# Side-chain swaps in an antibody against a Vibrio gamma-glutamylcyclotransferase family protein

How can a binder cover a surface where hydrophobic side chains lie among carboxylates and exposed backbone? Burying the former is favorable, but polar groups stripped of water need new partners. An antibody Fv faces this problem on a gamma-glutamylcyclotransferase family protein from Vibrio. All structures and binding changes here are computed predictions, not experimental observations.

Target sequence: MHLVFVYGTLRQGESHHDYLNGSKLLGYFETPPSYALHDLGPYPGLIAGQQSIKGEVYQVDEKTLIKLDVLEDVPVEYRRETIDTPYGLAWIYIYQDTSGLTNLIESGDWCQRI

Starting antibody: VH: QVQLQESGPGLVKPSETLSLTCTVSGFSVTSAQLHWVRQAPGKGLEWLGVIMSSGGTLYNTPFTSRLTISVDTSKNQFSLKLSSVTAADTAVYYCARTDYWAFAHWGQGTLVTVSS VL: EIVLTQSPDFQSVTPKEKVTITCRASQSVHSKLHWYQQKPDQSPKLLIKHISTLESGIPSRFSGSGSGTDFTLTINSLEAEDAATYYCQQSSGTPRTFGQGTKLEIK

Computed backbone of the complex, before any changes:
């Protein structure tokens, strides 16, 4: 079993949340101010920065983690790193290409990206 | 430049195992998601599965009991084994790599005929 | 499984005409819809990724549009070299799936 922190299209109500069907939501979490969340249009790009990012922590099995890696085009588009959460050590998907990111989501919340 | 090339026997007997290798160059098998896609003669494209550098695999549902995709990092190759083949498995087999979720790079394809 | 249905299956076309091919998904594929061209005895070639982004080296007469479940590939001013079979493909779900193809022939 793995923990995954999701902050974009995998969140409740978002386009790819069904990848987490059958996975247990452990709770919500806002990261330390160590990231920057950019709007890339159909999905966000998360890189290092100074924002706290809102998200959700799920417990997933190995098969689900593989499906998430396929969805995130690992290792080309995203890579997995770990973060500490109140629920344990969780995977987070970090965007690989830091160039050309011009549309910061000021709220740190993909679901509030206006 | 990125290249992929399929190799293996063009003729396989029914009930035997179809075995193909994709040799890649211009990138490491560990740096991308690697897929197999097939096309029966005169038919459309069918996705078979994907392998991650970690060895994690996902297979299309009809193939989960018969398909094995594996990687050999020392040879910069990945392979397909499809067991218990029938005439329905006659197809051109392609290996492919994704860029930005799309299949940007394809091998030239190899025809495998399943016949006695 | 997400089924992609293309229309038409076949079209005989005249050079310089505008050609439209549609792809309808059985459920939303969001932005993860791609288009390929395949000529006889060749591998598929990526034309358009993510609905409307033209792949490098593809002529600007090709364009894509749509959202959610309904997508269109357009060829403005068809050229003879565009005679091929065209496929849409989705990467939103598992398994990855392709449309059944649309064959274009030159009159």
């Amino acid at each position: 079993m793995h923990l995954v922190f999701v902050y974009g299209t995998l969140r409740q109500g978002e386009s790819h949340h069904d990848y987490l069907n059958g996975s247990k939501l452990l709770g919500y979490f806002e990261t330390p101010p160590s990231y920057a969340l950019h709007d890339l249009g159909p999905y966000p790009g998360l890189i290092a920065g100074q924002q706290s990012i809102k998200g959700e922590v799920y417990q997933v099995d190995e098969k689900t983690l593989i499906k998430l890696d396929v969805l995130e085009d690992v290792p080309v588009e995203y890579r997995r790193e770990t973060i500490d959460t109140p629920y344990g050590l969780a995977w987070i998907y970090i965007y690989q290409d830091t160039s050309g990111l011009t549309n910061l989501i000021e709220s740190g919340d993909w679901c509030q990206r206006i | 430049q990125v290249q992929l090339q399929e190799s293996g026997p063009g003729l396989v007997k029914p009930s035997e195992t179809l075995s193909l290798t994709c040799t890649v160059s211009g990138f490491s098998v560990t740096s991308a998601q690697l897929h197999w896609v097939r096309q029966a003669p005169g038919k459309g494209l069918e996705w078979l599965g994907v392998i991650m550098s970690s060895g994690g695999t996902l297979y299309n549902t009809p193939f989960t009991s018969r398909l094995t995709i594996s990687v050999d990092t020392s040879k910069n190759q990945f392979s397909l084994k499809l067991s218990s083949v029938t005439a329905a498995d006659t197809a051109v087999y392609y290996c492919a790599r994704t860029d930005y979720w799309a299949f940007a790079h394809w091998g030239q394809g190899t025809l495998v005929t399943v016949s006695s | 499984e997400i089924v992609l249905t293309q229309s038409p299956d076949f079209q005989s076309v005249t050079p310089k005409e505008k050609v439209t091919i549609t792809c309808r998904a059985s459920q939303s594929v969001h932005s993860k819809l791609h288009w390929y061209q395949q000529k006889p005895d060749q591998s598929p070639k990526l034309l358009i990724k993510h609905i409307s982004t033209l792949e490098s080296g593809i002529p600007s007469r090709f364009s894509g549009s749509g959202s959610g479940t309904d997508f269109t590939l357009t060829i403005n001013s068809l050229e003879a070299e565009d005679a091929a079979t065209y496929y849409c493909q989705q990467s939103s779900g598992t398994p990855r799936t392709f449309g059944q193809g649309t064959k274009l022939e030159i009159k």

Numbering is sequential along each chain. Antibody residues are marked heavy or light, and all others are the target's. Each design is built from and compared with the reference, the best design so far, initially the starting antibody.

## Heavy Q33F + heavy V50I + light H30S

Should this design be a priority to make?

Result: No; predicted binding falls sharply. In the reference, heavy Gln33 in CDR-H1 hydrogen-bonds to the backbone of target Asp69, Val70 and Val74, light His30 bonds to the Ser15 backbone, and heavy Val50 grazes Val70. Phenylalanine cannot replace glutamine's bonds, a plausible cost, but the variant cannot be placed reliably.

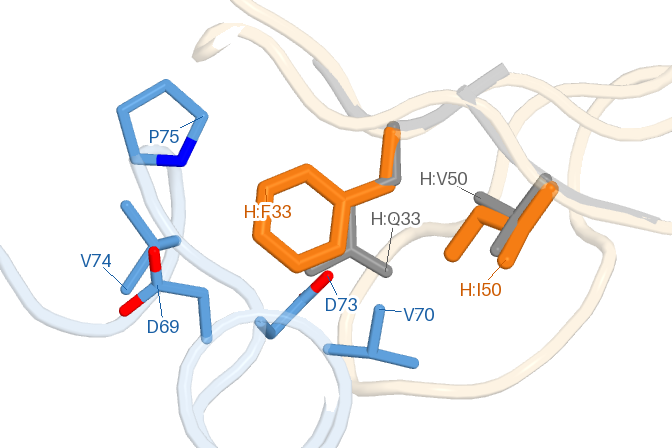
Heavy Q33F + heavy V50I are overlaid on the reference pose near target Asp69, Val70 and Val74, with old side chains gray, new ones orange and target residues blue. These views use one predicted model apiece and draw its polar contacts as dashes; the text follows the consensus of the predictions, so the two can differ.

## Heavy M52T + light S92D + light R96Y

Is it true that these swaps leave binding unaffected?

Result: No, predicted binding rises greatly, and this design becomes the reference. In CDR-L3, light Asp92 keeps serine's hydrogen bonds to target His16 and Tyr19 while fitting closer against His16. Light Tyr96 rests on Val70, which arginine only skimmed, and an aromatic ring plausibly suits that nonpolar side chain better. Heavy Thr52 gives up most of methionine's contact with Asp69, Val70 and Val74. No swap can be credited alone.

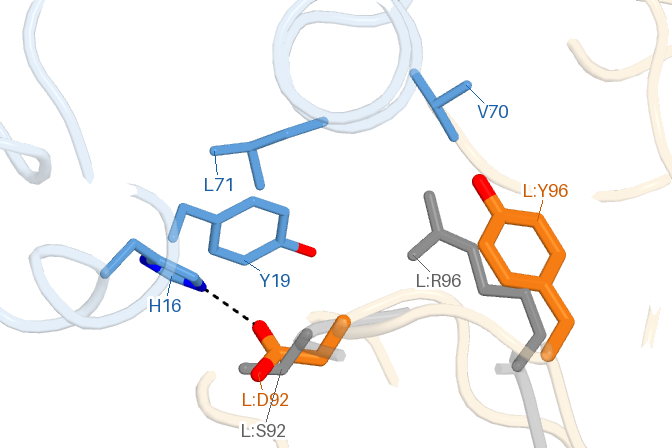
Light S92D + light R96Y appear with target His16, Tyr19, Val70 and Leu71.

## Heavy Q33I + heavy L58P

Which bin fits: stronger binder, weaker binder or no change?

Result: A much weaker binder is predicted. Isoleucine lacks the hydrogen-bonding amide of heavy Gln33, while proline replaces a CDR-H2 leucine lying against target Lys63, Ile66, Lys67 and Val70. Either loss could matter, though the new pose is too uncertain to tell.

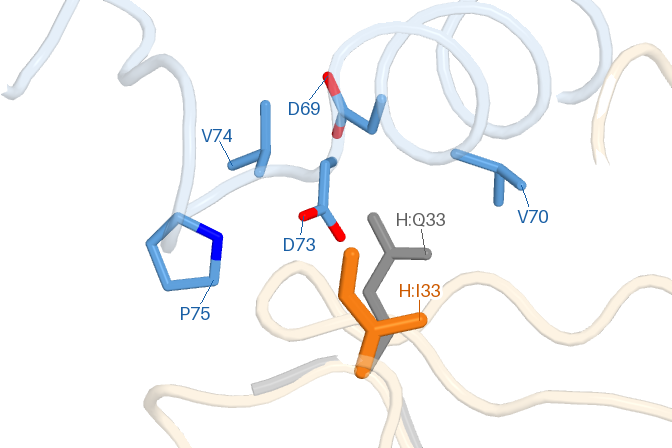
Heavy Q33I is overlaid on the reference pose near target Asp69, Val70 and Val74.

## Heavy Q33I + light H30S

Does this pair deserve priority?

Result: No; modelled binding falls. Heavy Ile33 touches target Val70, Asp73 and Val74 but loses glutamine's bonds to the Asp69 and Val74 backbone. In CDR-L1, light Ser30 hardly reaches Ser15 and His16, where histidine sat snugly. Both losses may contribute.

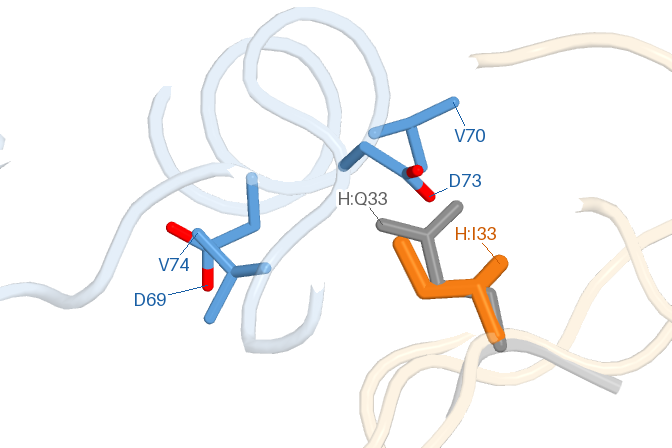
Heavy Q33I is shown with target Asp69, Val70, Asp73 and Val74.

## Heavy G56E

Would this swap leave binding as it is?

Result: No, computed binding drops steeply. Heavy Gly56 in CDR-H2 only brushes target Ile66. Glutamate lies against it but brings a negative charge near Glu62. Repulsion or the longer side chain's fit may contribute, though the contacts do not settle the cause.

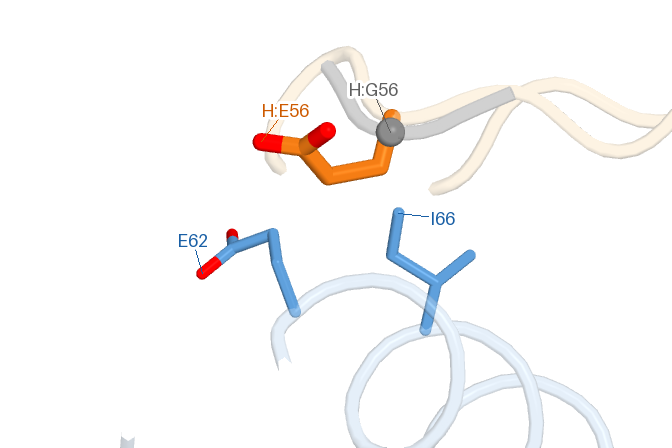
Heavy G56E appears beside target Glu62 and Ile66.

## Heavy S54G + light D92G

Is this a stronger binder, a weaker one or no different?

Result: Weaker, by prediction. Light Gly92 keeps its backbone bond to target Tyr19 but has no side chain to hold His16. Heavy Gly54 loses faint contacts with Asp69 and Arg80. The lost His16 bond is a likely cost, although contacts also shift elsewhere.

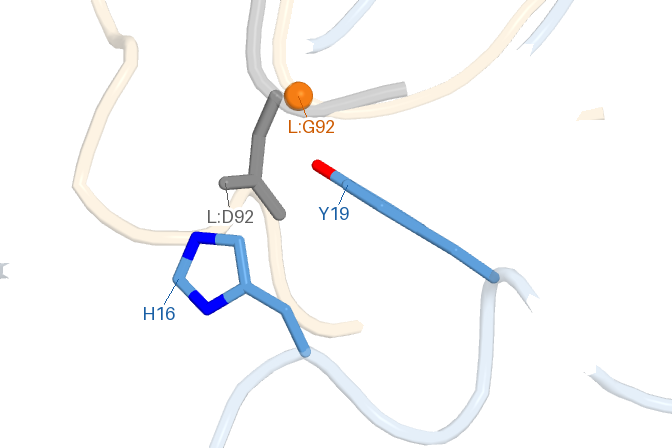
Light D92G is shown with target His16 and Tyr19.

## Heavy Q33R + heavy S53Y

Should this design move up the queue?

Result: No; expected binding falls heavily. Both swaps add bulk, where heavy Gln33 bonds to the target backbone and heavy Ser53 meets Pro75. Crowding is possible, but no dependable pose is available to confirm it.

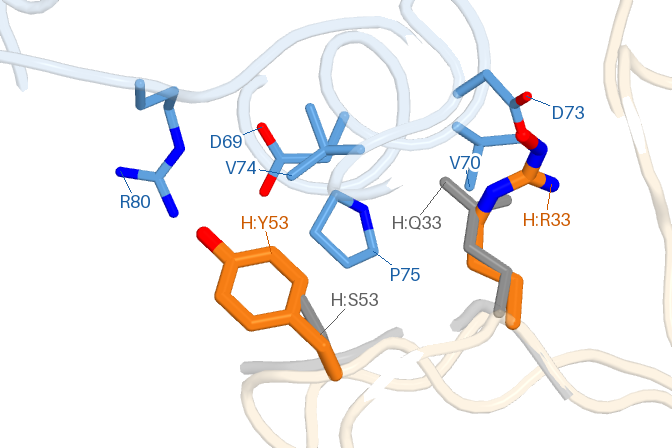
Heavy Q33R + heavy S53Y appear with target Asp69, Val74, Pro75 and Arg80.

## Light G93Y + light Y96W

Is binding indifferent to these swaps?

Result: No, predicted binding rises substantially, giving a new reference. Where glycine scarcely reached target Tyr19, light Tyr93 lies against Asp18 and Tyr19 and hydrogen-bonds to Asp18. Tyrosine seems suited to this helix, offering both a ring and a hydrogen-bond donor. Light Trp96 maintains the Val70 contact and may share the credit. The gain comes despite heavy Tyr100 losing its backbone bond to Asp73.

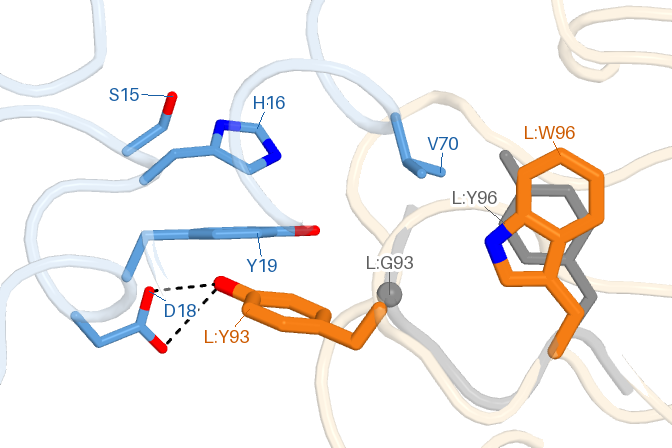
Light G93Y + light Y96W are shown with target Asp18, Tyr19 and Val70.

## Heavy Y100M + light D92Y

Where does this pair belong: stronger, weaker or unchanged?

Result: Far weaker in modelled binding. Heavy Met100 retains the contact with target Glu77. Light Tyr92 trades the His16 hydrogen bond for bonds to Asp18 and the Ser15 backbone, while light Tyr93 loses its hold on Asp18. The adjacent tyrosines may be competing for one partner.

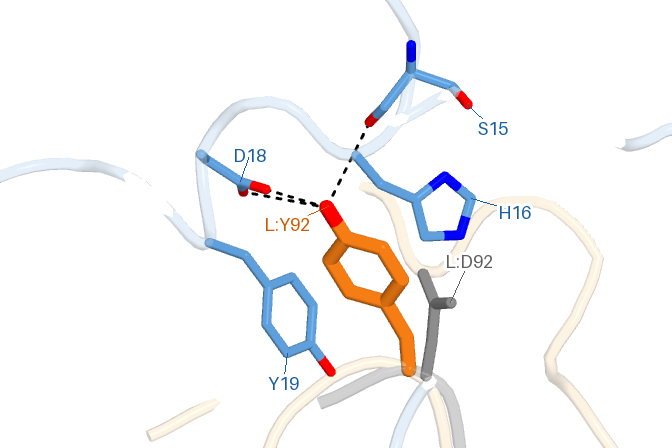
Light D92Y appears with target Ser15, His16, Asp18 and Tyr19.

## Heavy S31K + heavy G56L + light Y93Q

Is this combination worth prioritizing?

Result: No; predicted binding falls a long way. Light Gln93 still meets target Tyr19 but lets go of Asp18, a plausible cost. Heavy Lys31, like serine, only skims Pro75 and Val76, and heavy Leu56 adds contact with Ile66. Their separate effects are unknown.

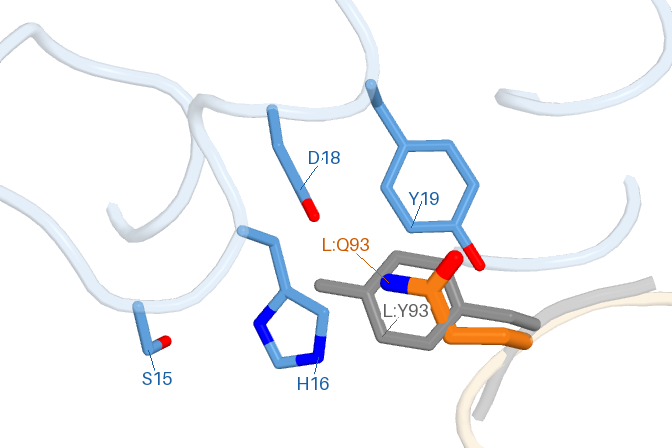
Light Y93Q is shown with target Ser15, His16, Asp18 and Tyr19.

## Heavy L58K + light Y93V

Is it true that binding stays the same here?

Result: No, computed binding drops sharply, and the antibody adopts a different pose. Heavy Lys58 leaves leucine's patch on target Ile66, Lys67 and Val70 for Val76 and a salt bridge with Asp73. Light Val93 loses Asp18 and Tyr19. The salt bridge apparently cannot repay the loss of both helical patches.

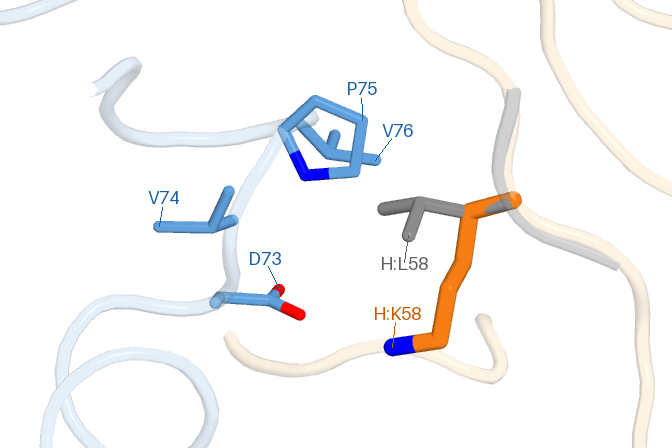
Heavy L58K appears near target Asp73 and Val76, with the old binder overlaid on the new pose.

## Heavy W101N

Does this swap sort as stronger, weaker or no change?

Result: A stronger binder is predicted, and it becomes the reference. In CDR-H3, heavy Trp101 touches target Tyr43, Glu72, Asp73 and Glu77 and bonds to the Leu71 backbone. Asparagine instead bonds to the Val70 backbone and, through its own backbone, to Asp73. Heavy Tyr100 regains its backbone bond to Asp73, and light Lys32 gains a bond to the Leu71 backbone. A small amide probably suits this acidic stretch better than a bulky ring, letting neighboring polar groups pair up.

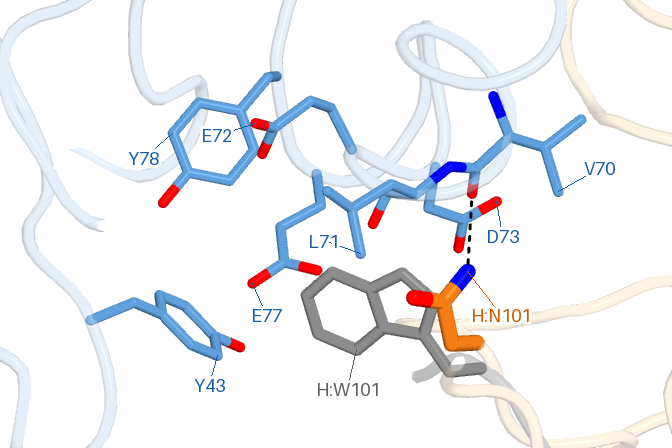
Heavy W101N is shown with target Tyr43, Val70, Leu71, Asp73 and Glu77.

## Heavy D99E

Should this swap get priority?

Result: No particular reason; predicted binding is about the same, so the reference stays. Either acid at this CDR-H3 position only grazes target Asp73 and Val76, and the extra length finds no new partner.

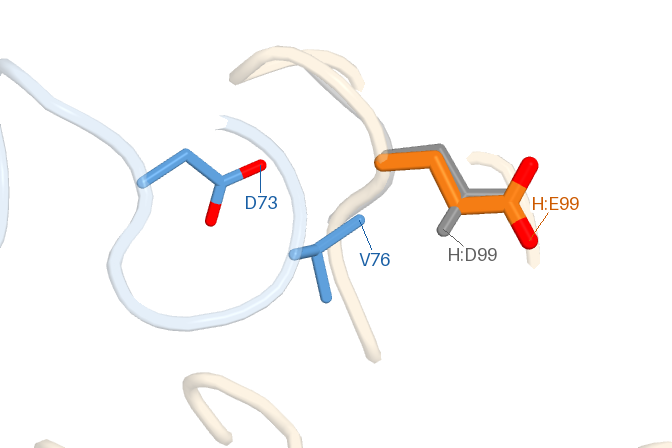
Heavy D99E appears beside target Asp73 and Val76.

## Heavy S53N + heavy Y100F

Would these swaps leave binding unaffected?

Result: Yes, essentially, as modelled, and neither is kept. Heavy Asn53 adds target Val74 to the existing Pro75 contact. Heavy Phe100 preserves the backbone bond to Asp73 and the contact with Glu77, suggesting that tyrosine's hydroxyl is dispensable here.

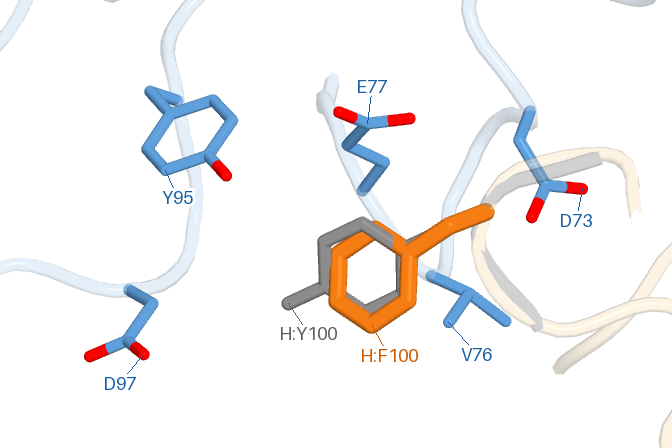
Heavy Y100F is shown with target Asp73, Glu77, Tyr95 and Asp97.

## Heavy S31F + heavy S54T + heavy G56D

Which bin takes this design: stronger, weaker or no change?

Result: No appreciable change in predicted binding, and the reference stands. Heavy Phe31 remains marginal to target Pro75 and Val76, as does heavy Thr54 to Arg80. Heavy Asp56 meets Ile66 near Glu62, much as glutamate did, so like charge alone cannot explain the earlier drop. Side-chain length, the accompanying swaps or the changed reference could account for the difference.

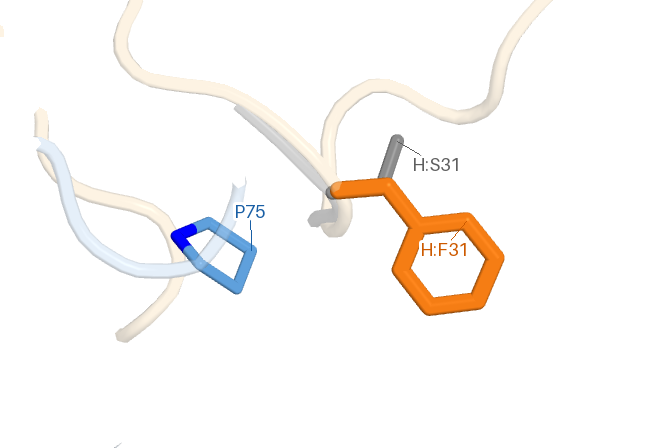
Heavy S31F appears beside target Pro75.

## Heavy T57V

Is there a case for making this design first?

Result: Not particularly; expected binding is essentially level, and the swap is not kept. Threonine and valine are similar in shape, and either makes only glancing contact with target Ile66 from CDR-H2.

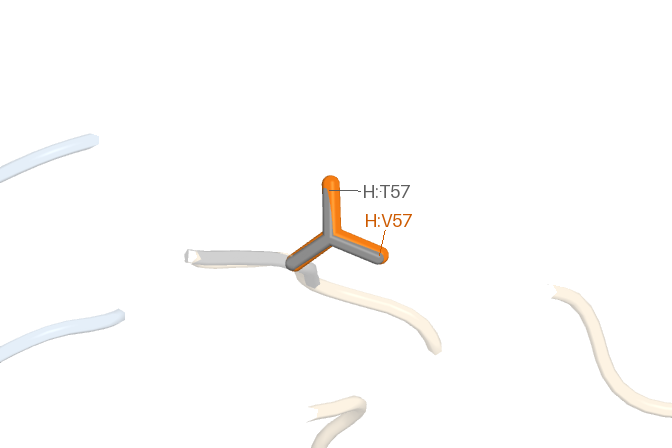
Heavy T57V is shown with no target residue near enough to draw.

## Light H30F + light D92E

Is it true that this pair makes no difference?

Result: No, predicted binding drops. Light Phe30 still rests against target Ser15 and His16, and light Glu92 keeps the bonds to His16 and Tyr19. The contacts do not explain the loss.

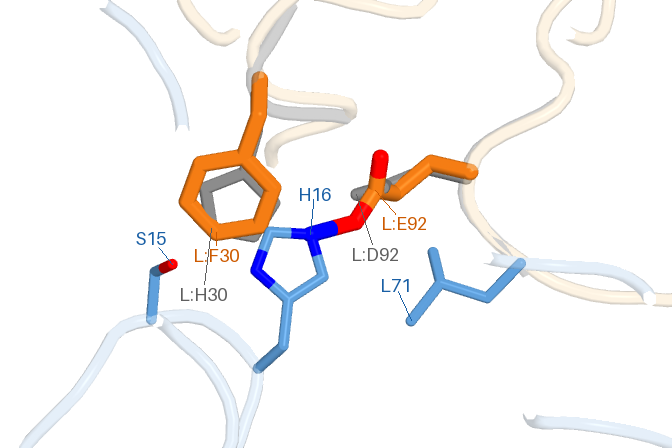
Light H30F + light D92E appear with target Ser15, His16 and Leu71.

## Heavy M52T + heavy W101N + light S92D + light G93Y + light R96W

The best design overall carries these swaps. It is predicted to bind far better than the start, with a confidently modelled interface.

Final antibody: VH: QVQLQESGPGLVKPSETLSLTCTVSGFSVTSAQLHWVRQAPGKGLEWLGVITSSGGTLYNTPFTSRLTISVDTSKNQFSLKLSSVTAADTAVYYCARTDYNAFAHWGQGTLVTVSS VL: EIVLTQSPDFQSVTPKEKVTITCRASQSVHSKLHWYQQKPDQSPKLLIKHISTLESGIPSRFSGSGSGTDFTLTINSLEAEDAATYYCQQSDYTPWTFGQGTKLEIK

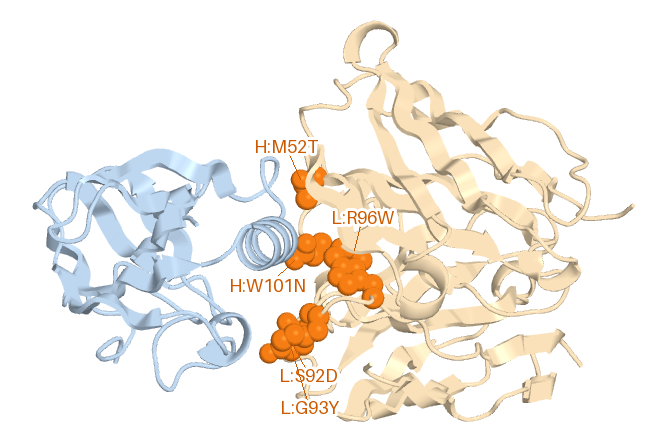
The final complex shows the target in pale blue, the binder in pale orange and side chains that differ from the start as orange spheres.

What does this target want? Along its Asp69 to Val74 stretch, the predictions favor compact hydrogen-bonding groups. Heavy Gln33 and heavy Asn101 bond to the target backbone, joined by light Lys32, while heavy Thr98 and the CDR-H3 backbone engage Asp73. Only heavy Asn101 has its benefit isolated by a single swap.

Around target His16, Asp18 and Tyr19, the favored designs pair a short acid, light Asp92, with an aromatic donor, light Tyr93, and retain light His30. The helix bearing Ile66 and Val70 takes nonpolar cover from heavy Leu58 and light Trp96.

The predictions disfavor glutamate at heavy position 56. With less certainty, because the swaps come in combinations, they also disfavor hydrophobic or bulky replacements for heavy Gln33, proline or lysine for heavy Leu58, and giving up light Asp92 or light Tyr93.